Side-chain swaps in a nanobody against the MGS-like domain of carbamoyl phosphate synthase

The target is the MGS-like domain of the carbamoyl phosphate synthase large chain from Methanothermobacter thermautotrophicus.

Target: MDLLNEGKVFISVRDQDKDKIADIVKKADELGFRIMATRGTARAVSDIADIEVVRKVSQGSPNIRDAILDGEVGLIINTPSGKQSADDGYLIRRMAVELGIPYVTTLAGARAALNAIEAVRMGKITVKSLDEYHGM

Starting nanobody, numbered sequentially along the chain: QVQLVESGGGLVQAGGSLRLSCAASGSISRFSITGWYRQAPGKQRELVATILESGEAFYADSVKGRFTISRDNAKNTVYLQMNSLKPEDTAVYYCRHVEYAFAPIFGYWGQGTQVTVSS

This is the structural model for those sequences.
């Protein structure tokens, strides 16, 4: 049995948000997330943290869907551009809802989600054994 | 915590069929993925098939049309029906169960079951 910890956060933001996510990326990194991003988003923040570039589903394997199916992704931050890819956006959101993965669509939502994860971790992580947490 | 027990492996001739079972016991989360991975000698472990709580299934390209993953919620068991087996399917097959608990993520592996396909 493996504790995968927080896993990875997937970040894909519209162009106008790319210069506004530095604090989000830094916070996710400080919380111990490994960071995945689409190419354009990754370029915008590559100087802040180590970023794994991941393909969109339409671009072939390995892609974000593969990462979700492997159980690697624990948080999804996706601000849509107003033109939506029905394939990627819909599939990823539906999977996140089914799996209980937090899925946020605004920068304010992303900040709130990271703060909530931090607060839950501080309030729920105790000196108890990992076996007790595995039963949740 | 979750414990996984795999069964159903064995030796089979090419073109034959096997059915693998992965029985889960313990406290099972509703927010989970269950799937099968395989590892052939000298190769990395690879995803074969996954099934979501809804019953939606996903397959590696190499097994599409030949393998079927399914679940029996009453028995907490996931099955992999493997038809039209090829020598290339020879591997140790591992059941994997992943649970989401609002970051963290918990992963569980079975001990594996050998599948050998002779030509």
């Amino acid at each position: 049995m493996d504790l995968l910890n927080e896993g990875k956060v997937f970040i894909s933001v519209r162009d106008q948000d790319k210069d506004k996510i530095a604090d989000i990326v830094k916070k996710a990194d400080e919380l111990g997330f490994r960071i995945m991003a689409t190419r354009g988003t990754a370029r915008a923040v590559s100087d802040i943290a180590d970023i794994e570039v991941v393909r969109k589903v339409s671009q072939g394997s390995p892609n974000i869907r593969d990462a979700i199916l492997d159980g690697e992704v624990g948080l999804i931050i996706n601000t849509p551009s107003g033109k939506q890819s029905a394939d990627d956006g819909y599939l990823i959101r539906r999977m996140a809802v089914e799996l209980g993965i937090p899925y946020v669509t605004t920068l304010a939502g992303a900040r709130a989600a990271l703060n909530a994860i931090e607060a839950v971790r501080m309030g729920k992580i105790t000196v108890k054994s990992l076996d007790e947490y595995h039963g949740m | 915590q979750v414990q996984l027990v795999e069964s159903g492996g064995g030796l089979v001739q090419a073109g034959g069929s096997l059915r693998l079972s992965c029985a889960a016991s313990g406290s099972i989360s509703r927010f989970s993925i269950t799937g099968w991975y395989r590892q052939a000698p000298g190769k990395q472990r690879e995803l074969v098939a996954t099934i979501l709580e809804s019953g939606e299934a996903f397959y590696a390209d190499s097994v599409k049309g030949r393998f079927t993953i399914s679940r029996d919620n009453a028995k907490n068991t996931v099955y992999l029906q493997m038809n039209s087996l090829k020598p290339e399917d020879t591997a140790v097959y591992y059941c994997r169960h992943v649970e989401y608990a609002f970051a963290p993520i918990f992963g569980y592996w079975g001990q594996g079951t050998q599948v050998t396909v002779s030509s």

All structures here are computed, so every effect on binding is a prediction rather than a measurement.

Carrying F31D in CDR1 and L52Y in CDR2, the binder is predicted to bind far more weakly than the starting design, our first template. Binder F31 originally lies against target L99 and G100, and L52 against target E98, but the variant has no reliable docking position. Aspartate puts a charge beside a leucine and tyrosine needs extra room, so either could be responsible.

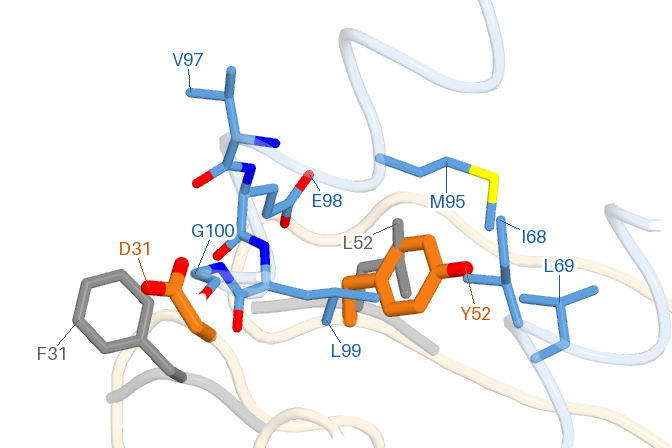
F31D and L52Y laid onto the earlier pose near target E98, L99 and G100, with old side chains gray, new ones orange and target residues blue. Only one of the repeated predictions is pictured each time, with dashes for its possible hydrogen bonds; the description keeps to bonds found in a majority of the models.

For F31Y and S32N, both in CDR1, the computed outcome against the template is positive for binding. Y31 keeps the contacts with target L99 and G100 and also reaches L130 and H134, while position 32 only grazes L99 either way. A ring with slightly longer reach is a plausible explanation, though the swaps come together. This becomes the template.

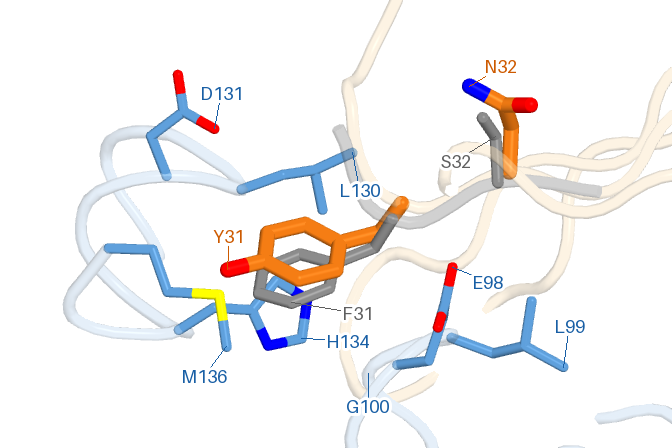
F31Y and S32N with target L99, G100, L130 and H134.

I33L in CDR1 with P104L in CDR3 is expected to improve binding. Position 33 shifts its contact from target L69 to L99, staying hydrophobic against hydrophobic. P104 only brushes target L3 and N5, whereas L104 rests against N5 and K124, probably because leucine projects farther than proline. Both swaps go into the template.

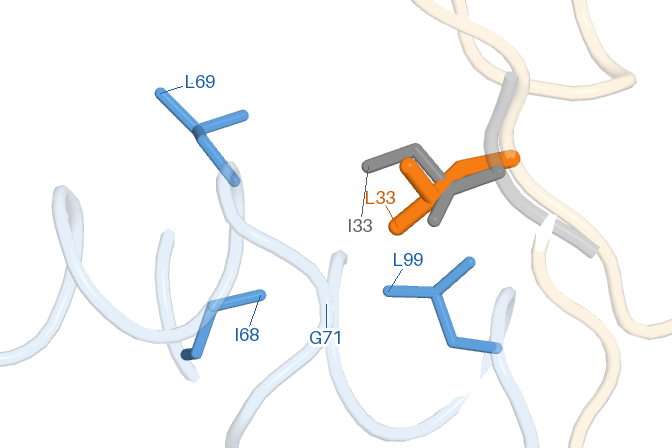
I33L with target L69 and L99.

With E56S in CDR2 and A101L in CDR3, predicted binding is about unchanged, and the template stays. Binder E56 forms a salt bridge with target R94 but also sits near the like-charged E98. Serine gives up both the attraction and the repulsion, which may roughly cancel. Position 101 makes no lasting contact as either residue. Elsewhere, binder S54 loses its backbone hydrogen bond to E98, while Q1 and L52 pick up target M1 and L99.

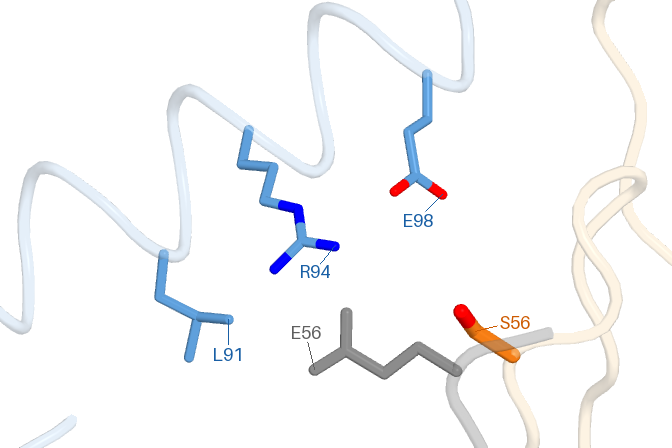
E56S with target R94 and E98.

For S54M in CDR2 plus Y100S and I105D in CDR3, the computed outcome is strongly negative, and the variant cannot be placed with confidence. In the template, S54 hydrogen-bonds to target E98, Y100 covers L99 and I101, and I105 nestles among L4, E72, V73 and G74. The swaps remove a hydroxyl, remove a ring and bring a negative charge toward E72. Each is a reasonable suspect, and none is kept.

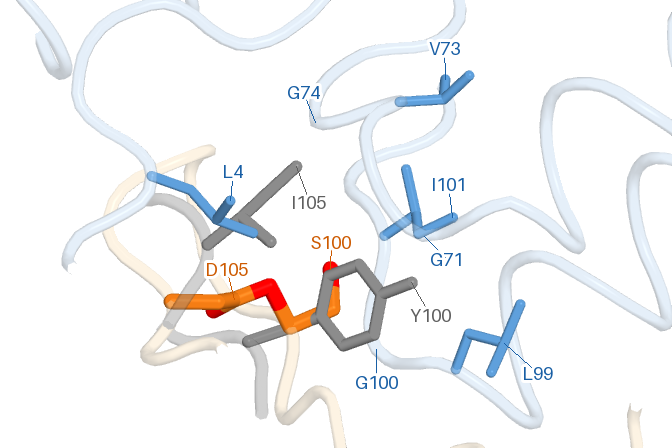
I105D and Y100S with target L4, V73, G74, L99 and I101.

E53P and S54T in CDR2, with Y108H in CDR3, are expected to leave binding about as is. Threonine retains a hydroxyl and still hydrogen-bonds to target E98. P53 leans on E98 and L99, where glutamate made only a glancing contact, and H108 meets target M1 as tyrosine did. Binder L52 trades E98 for L99, while Y31 loses target G100 and L104 loses N5. Gains and losses seem to balance, and the template stays.

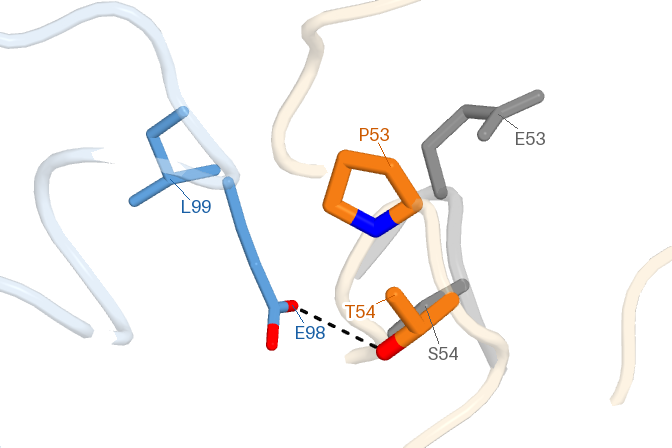
S54T and E53P with target E98 and L99.

Carrying N32S in CDR1 and Y100H and F106L in CDR3, the binder is essentially unchanged in predicted binding. H100 still covers target L99 and I101, L106 still meets L3, and position 32 remains peripheral. These sites appear to accept a smaller ring or another hydrophobe. Returning to serine at 32 without evident cost also hints that Y31 drove the earlier CDR1 gain. The swaps are not carried forward.

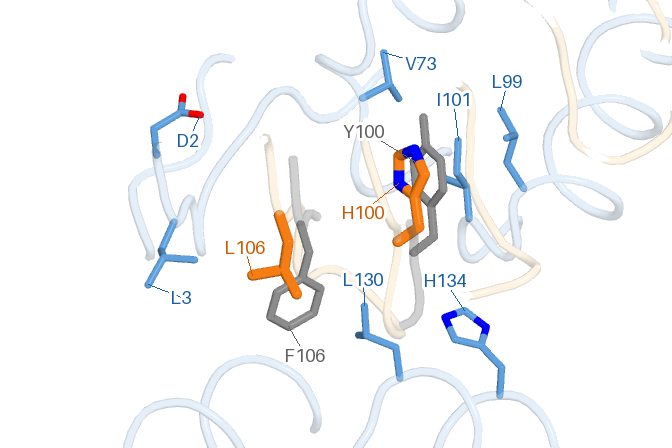
Y100H and F106L with target L3, L99 and I101.

N32Y and L33Y in CDR1, with F58A in CDR2, compute as strongly negative for binding and leave no trustworthy docked structure. In the template, L33 touches target L99 and F58 lies over L69. Tyrosine may be too large at 33, and alanine is probably too short to cover L69. A contribution from the bulkier Y32 can't be excluded. The template stays.

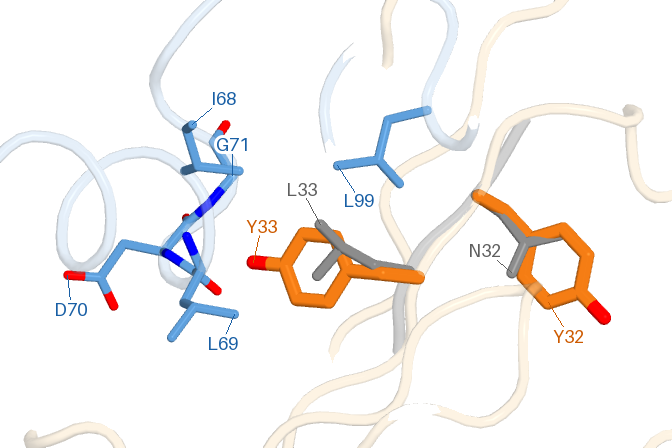
L33Y and N32Y laid onto the earlier pose near target L69, D70 and L99.

Y100F, L104E and F106Y, all in CDR3, are expected to weaken binding greatly, and the variant finds no dependable binding position. The original residues contact target L99 and I101, N5 and K124, and L3, respectively. Two swaps merely remove or add a hydroxyl, so L104E is the largest chemical change. Glutamate might seem a good partner for K124, but that possibility does not save this combination, which is dropped.

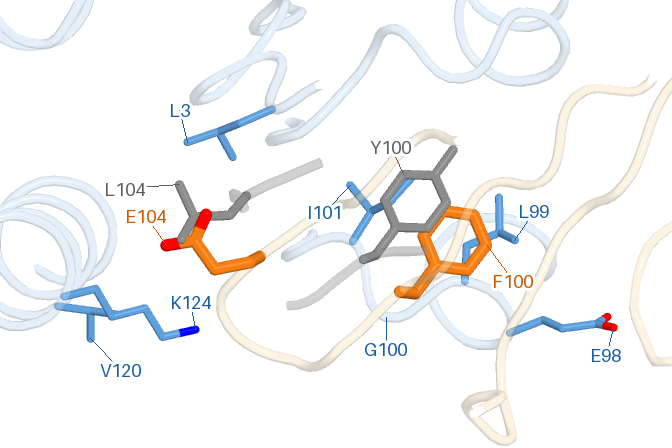
Y100F and L104E laid onto the earlier pose near target L99, I101 and K124.

With L33F in CDR1 and T50P and S54D in CDR2, the binder is severely impaired in predicted binding, and its placement is uncertain. The template's L33 and T50 sit against target L99 and L69, and S54 bonds to E98. Phenylalanine could crowd the leucines, proline could distort the strand leading into CDR2, and aspartate would face another acid. The causes can't be separated, and the template stays.

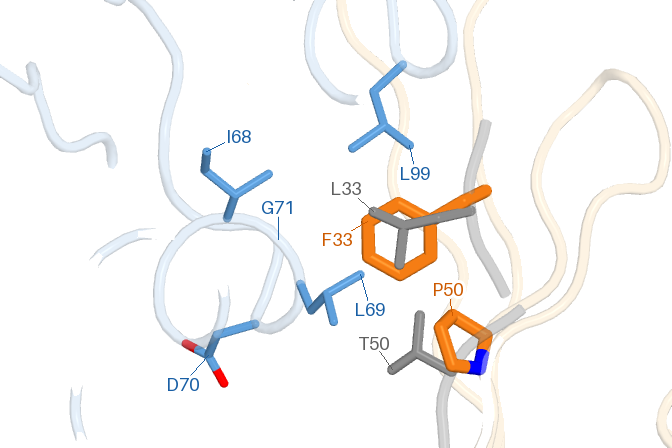
L33F and T50P with target I68, L69 and L99.

For R30H and L33S in CDR1 with F102L in CDR3, the computed outcome is negative. S33 only skims target L99, and H30 loses arginine's faint contact with E98. L102 keeps target V120 and adds Y133. Other contacts shuffle, including loss of the backbone hydrogen bond from binder S54 to E98. Reduced hydrophobic cover at 33 is a plausible cause, and the variant is set aside.

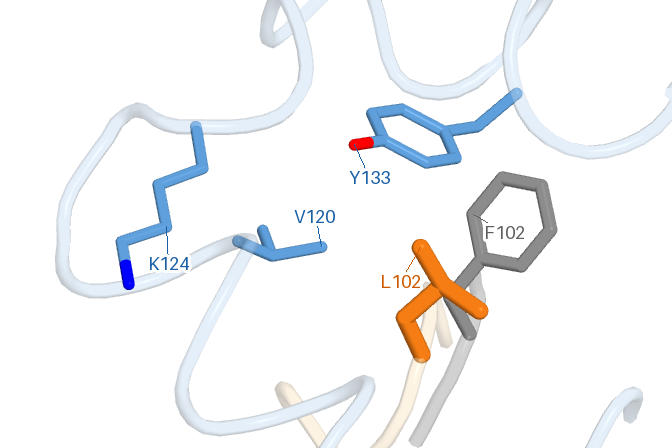
F102L with target V120, K124 and Y133.

Y31N in CDR1 with L52N in CDR2 is expected to weaken binding sharply, with no convincing complex emerging. Both swaps put a small polar amide where a larger side chain lay against the target's E98 to G100 stretch. These positions have now changed together twice with a large predicted loss, so at least one probably matters a good deal. The template stays.

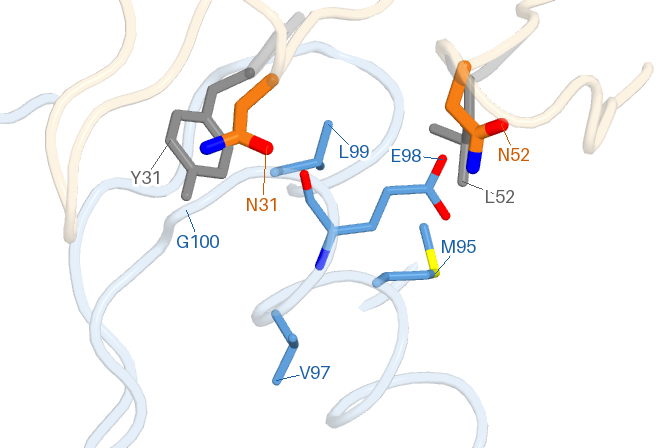
Y31N and L52N laid onto the earlier pose near target E98, L99 and G100.

Carrying Y31F in CDR1 and I105W in CDR3, the binder is greatly impaired in predicted binding. W105 keeps the backbone hydrogen bond to target L4, adds another bond to that backbone and reaches target G7 and F33, but leaves E72 and V73. Binder F31 makes no stable contact, although it did in the starting design. The bulky tryptophan may shift the binder's seating, but the reversion at 31 could also contribute. Neither is kept.

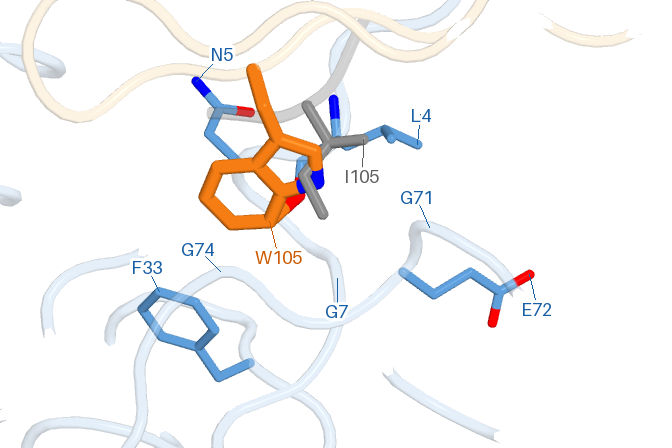
I105W with target L4, G7, F33, E72 and G74.

For Y100F and F102G in CDR3, the computed outcome is roughly flat. F100 covers target L99 and I101 just as tyrosine does, so the hydroxyl looks dispensable, and suspicion for the earlier Y100F variant's loss moves toward L104E or F106Y. G102 gives up target V120 and only brushes the region around P102. The contacts don't explain why losing that ring costs so little. The template stays.

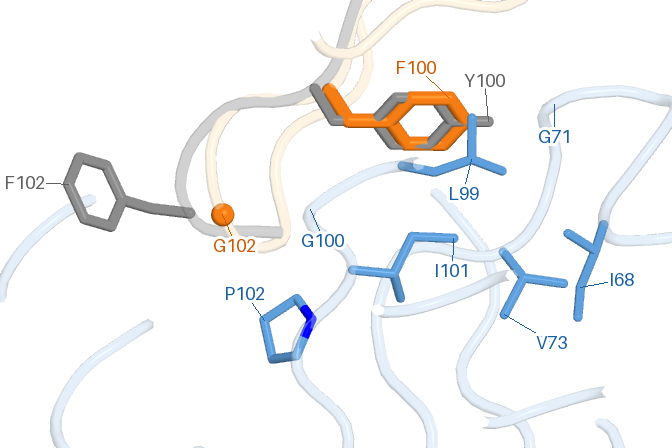
Y100F and F102G with target L99, G100, I101 and P102.

L33R in CDR1 with V98I and L104K in CDR3 is expected to weaken binding greatly. R33 reaches target L69 and L99 and hydrogen-bonds to the L69 backbone, I98 keeps valine's contact with target G71, and binder R96 gains a salt bridge with target D2. K104, however, loses target K124 and hardly meets N5. Burying arginine between leucines and placing lysine near lysine may outweigh the new bonds. The variant is dropped.

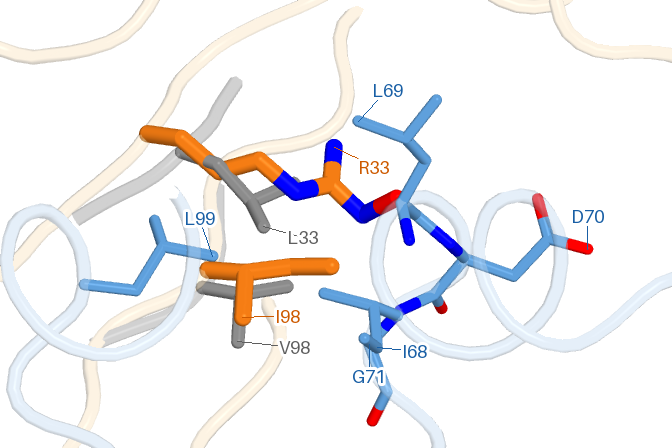
L33R and V98I with target L69, G71 and L99.

With A103I, L104F and G107P in CDR3, the binder is improved in predicted binding. A103 touches only target I117, whereas I103 also reaches target E6 and F33 and forms a backbone hydrogen bond with G7. F104 leaves K124 to lie along target L4, N5 and E6. Proline has no backbone NH, and position 107 loses its bond to target D2, while binder I105 loses its bond to L4. The loop seems to resettle with better hydrophobic packing, and all three swaps enter the template.

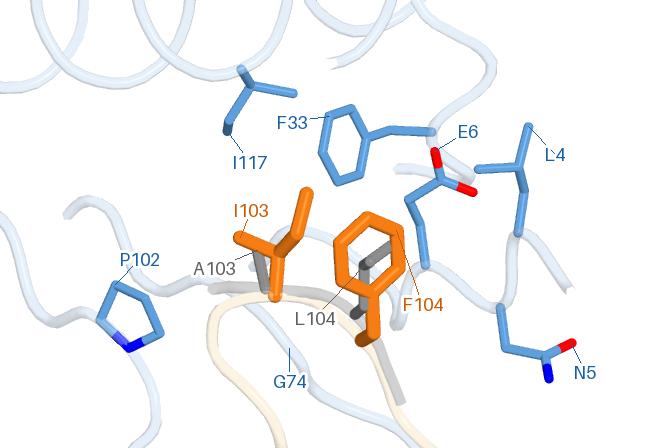
A103I and L104F with target L4, N5, E6, F33 and I117.

For A101L, I103F and P107S in CDR3, the computed outcome against this template is negative. F103 keeps target I117 and turns toward P102, A113 and A116, abandoning target E6, F33 and the G7 hydrogen bond. S107 and I105 regain their backbone bonds to target D2 and L4, and L101 again makes no lasting contact. The arrangement around I103 may be worth more than those restored bonds, so the template stays.

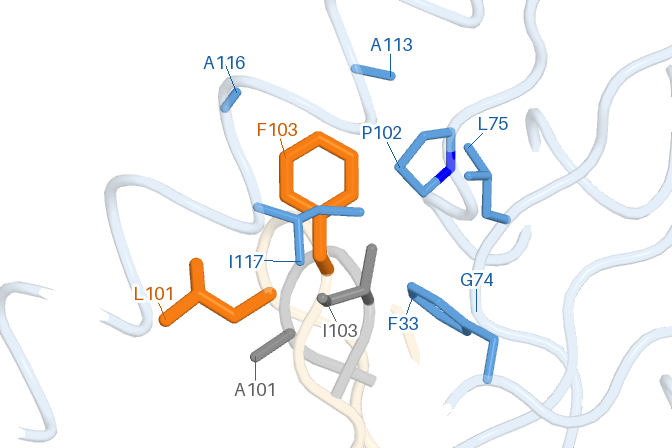
I103F and A101L with target F33, P102, A113, A116 and I117.

The best design overall is therefore the template carrying F31Y, S32N, I33L, A103I, P104F and G107P. It has a confidently modeled interface and is predicted to bind far better than the start.

Final sequence: QVQLVESGGGLVQAGGSLRLSCAASGSISRYNLTGWYRQAPGKQRELVATILESGEAFYADSVKGRFTISRDNAKNTVYLQMNSLKPEDTAVYYCRHVEYAFIFIFPYWGQGTQVTVSS

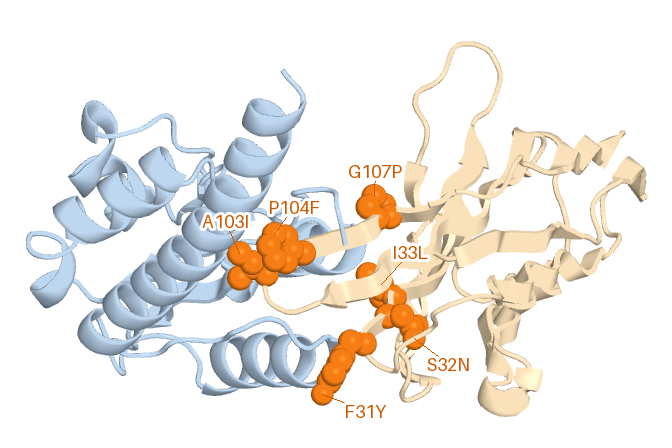
The whole final complex, with the target pale blue, the binder pale orange and side chains that differ from the start as orange spheres.

The predictions favor hydrophobic cover over target L69, L99 and I101. On the binder, that means tyrosine at 31, a medium aliphatic residue such as leucine at 33, leucine at 52, phenylalanine at 58 and a ring at 100, where tyrosine, phenylalanine and histidine all appear acceptable. A small hydroxyl side chain at 54 suits target E98, and the final model also has binder Y37 and R96 hydrogen-bonding to target D70.

In CDR3, the predictions favor isoleucine at 103 against target F33 and I117, phenylalanine at 104 along L4 to E6, and isoleucine at 105 against G71 to G74, with backbone hydrogen bonds to target N5 and G7. Binder positions 56, 101 and 102 look more forgiving.

The things to avoid, with the caveat that each was tried alongside other swaps, are charges at binder 31, 33, 54, 104 or 105, small polar residues at 31, 33, 52 or 100, and bulky aromatics at 33, 52, 103 or 105. Here, an added hydrogen bond or salt bridge is not enough to improve predicted binding, and well-sized hydrophobic side chains look like the better bet.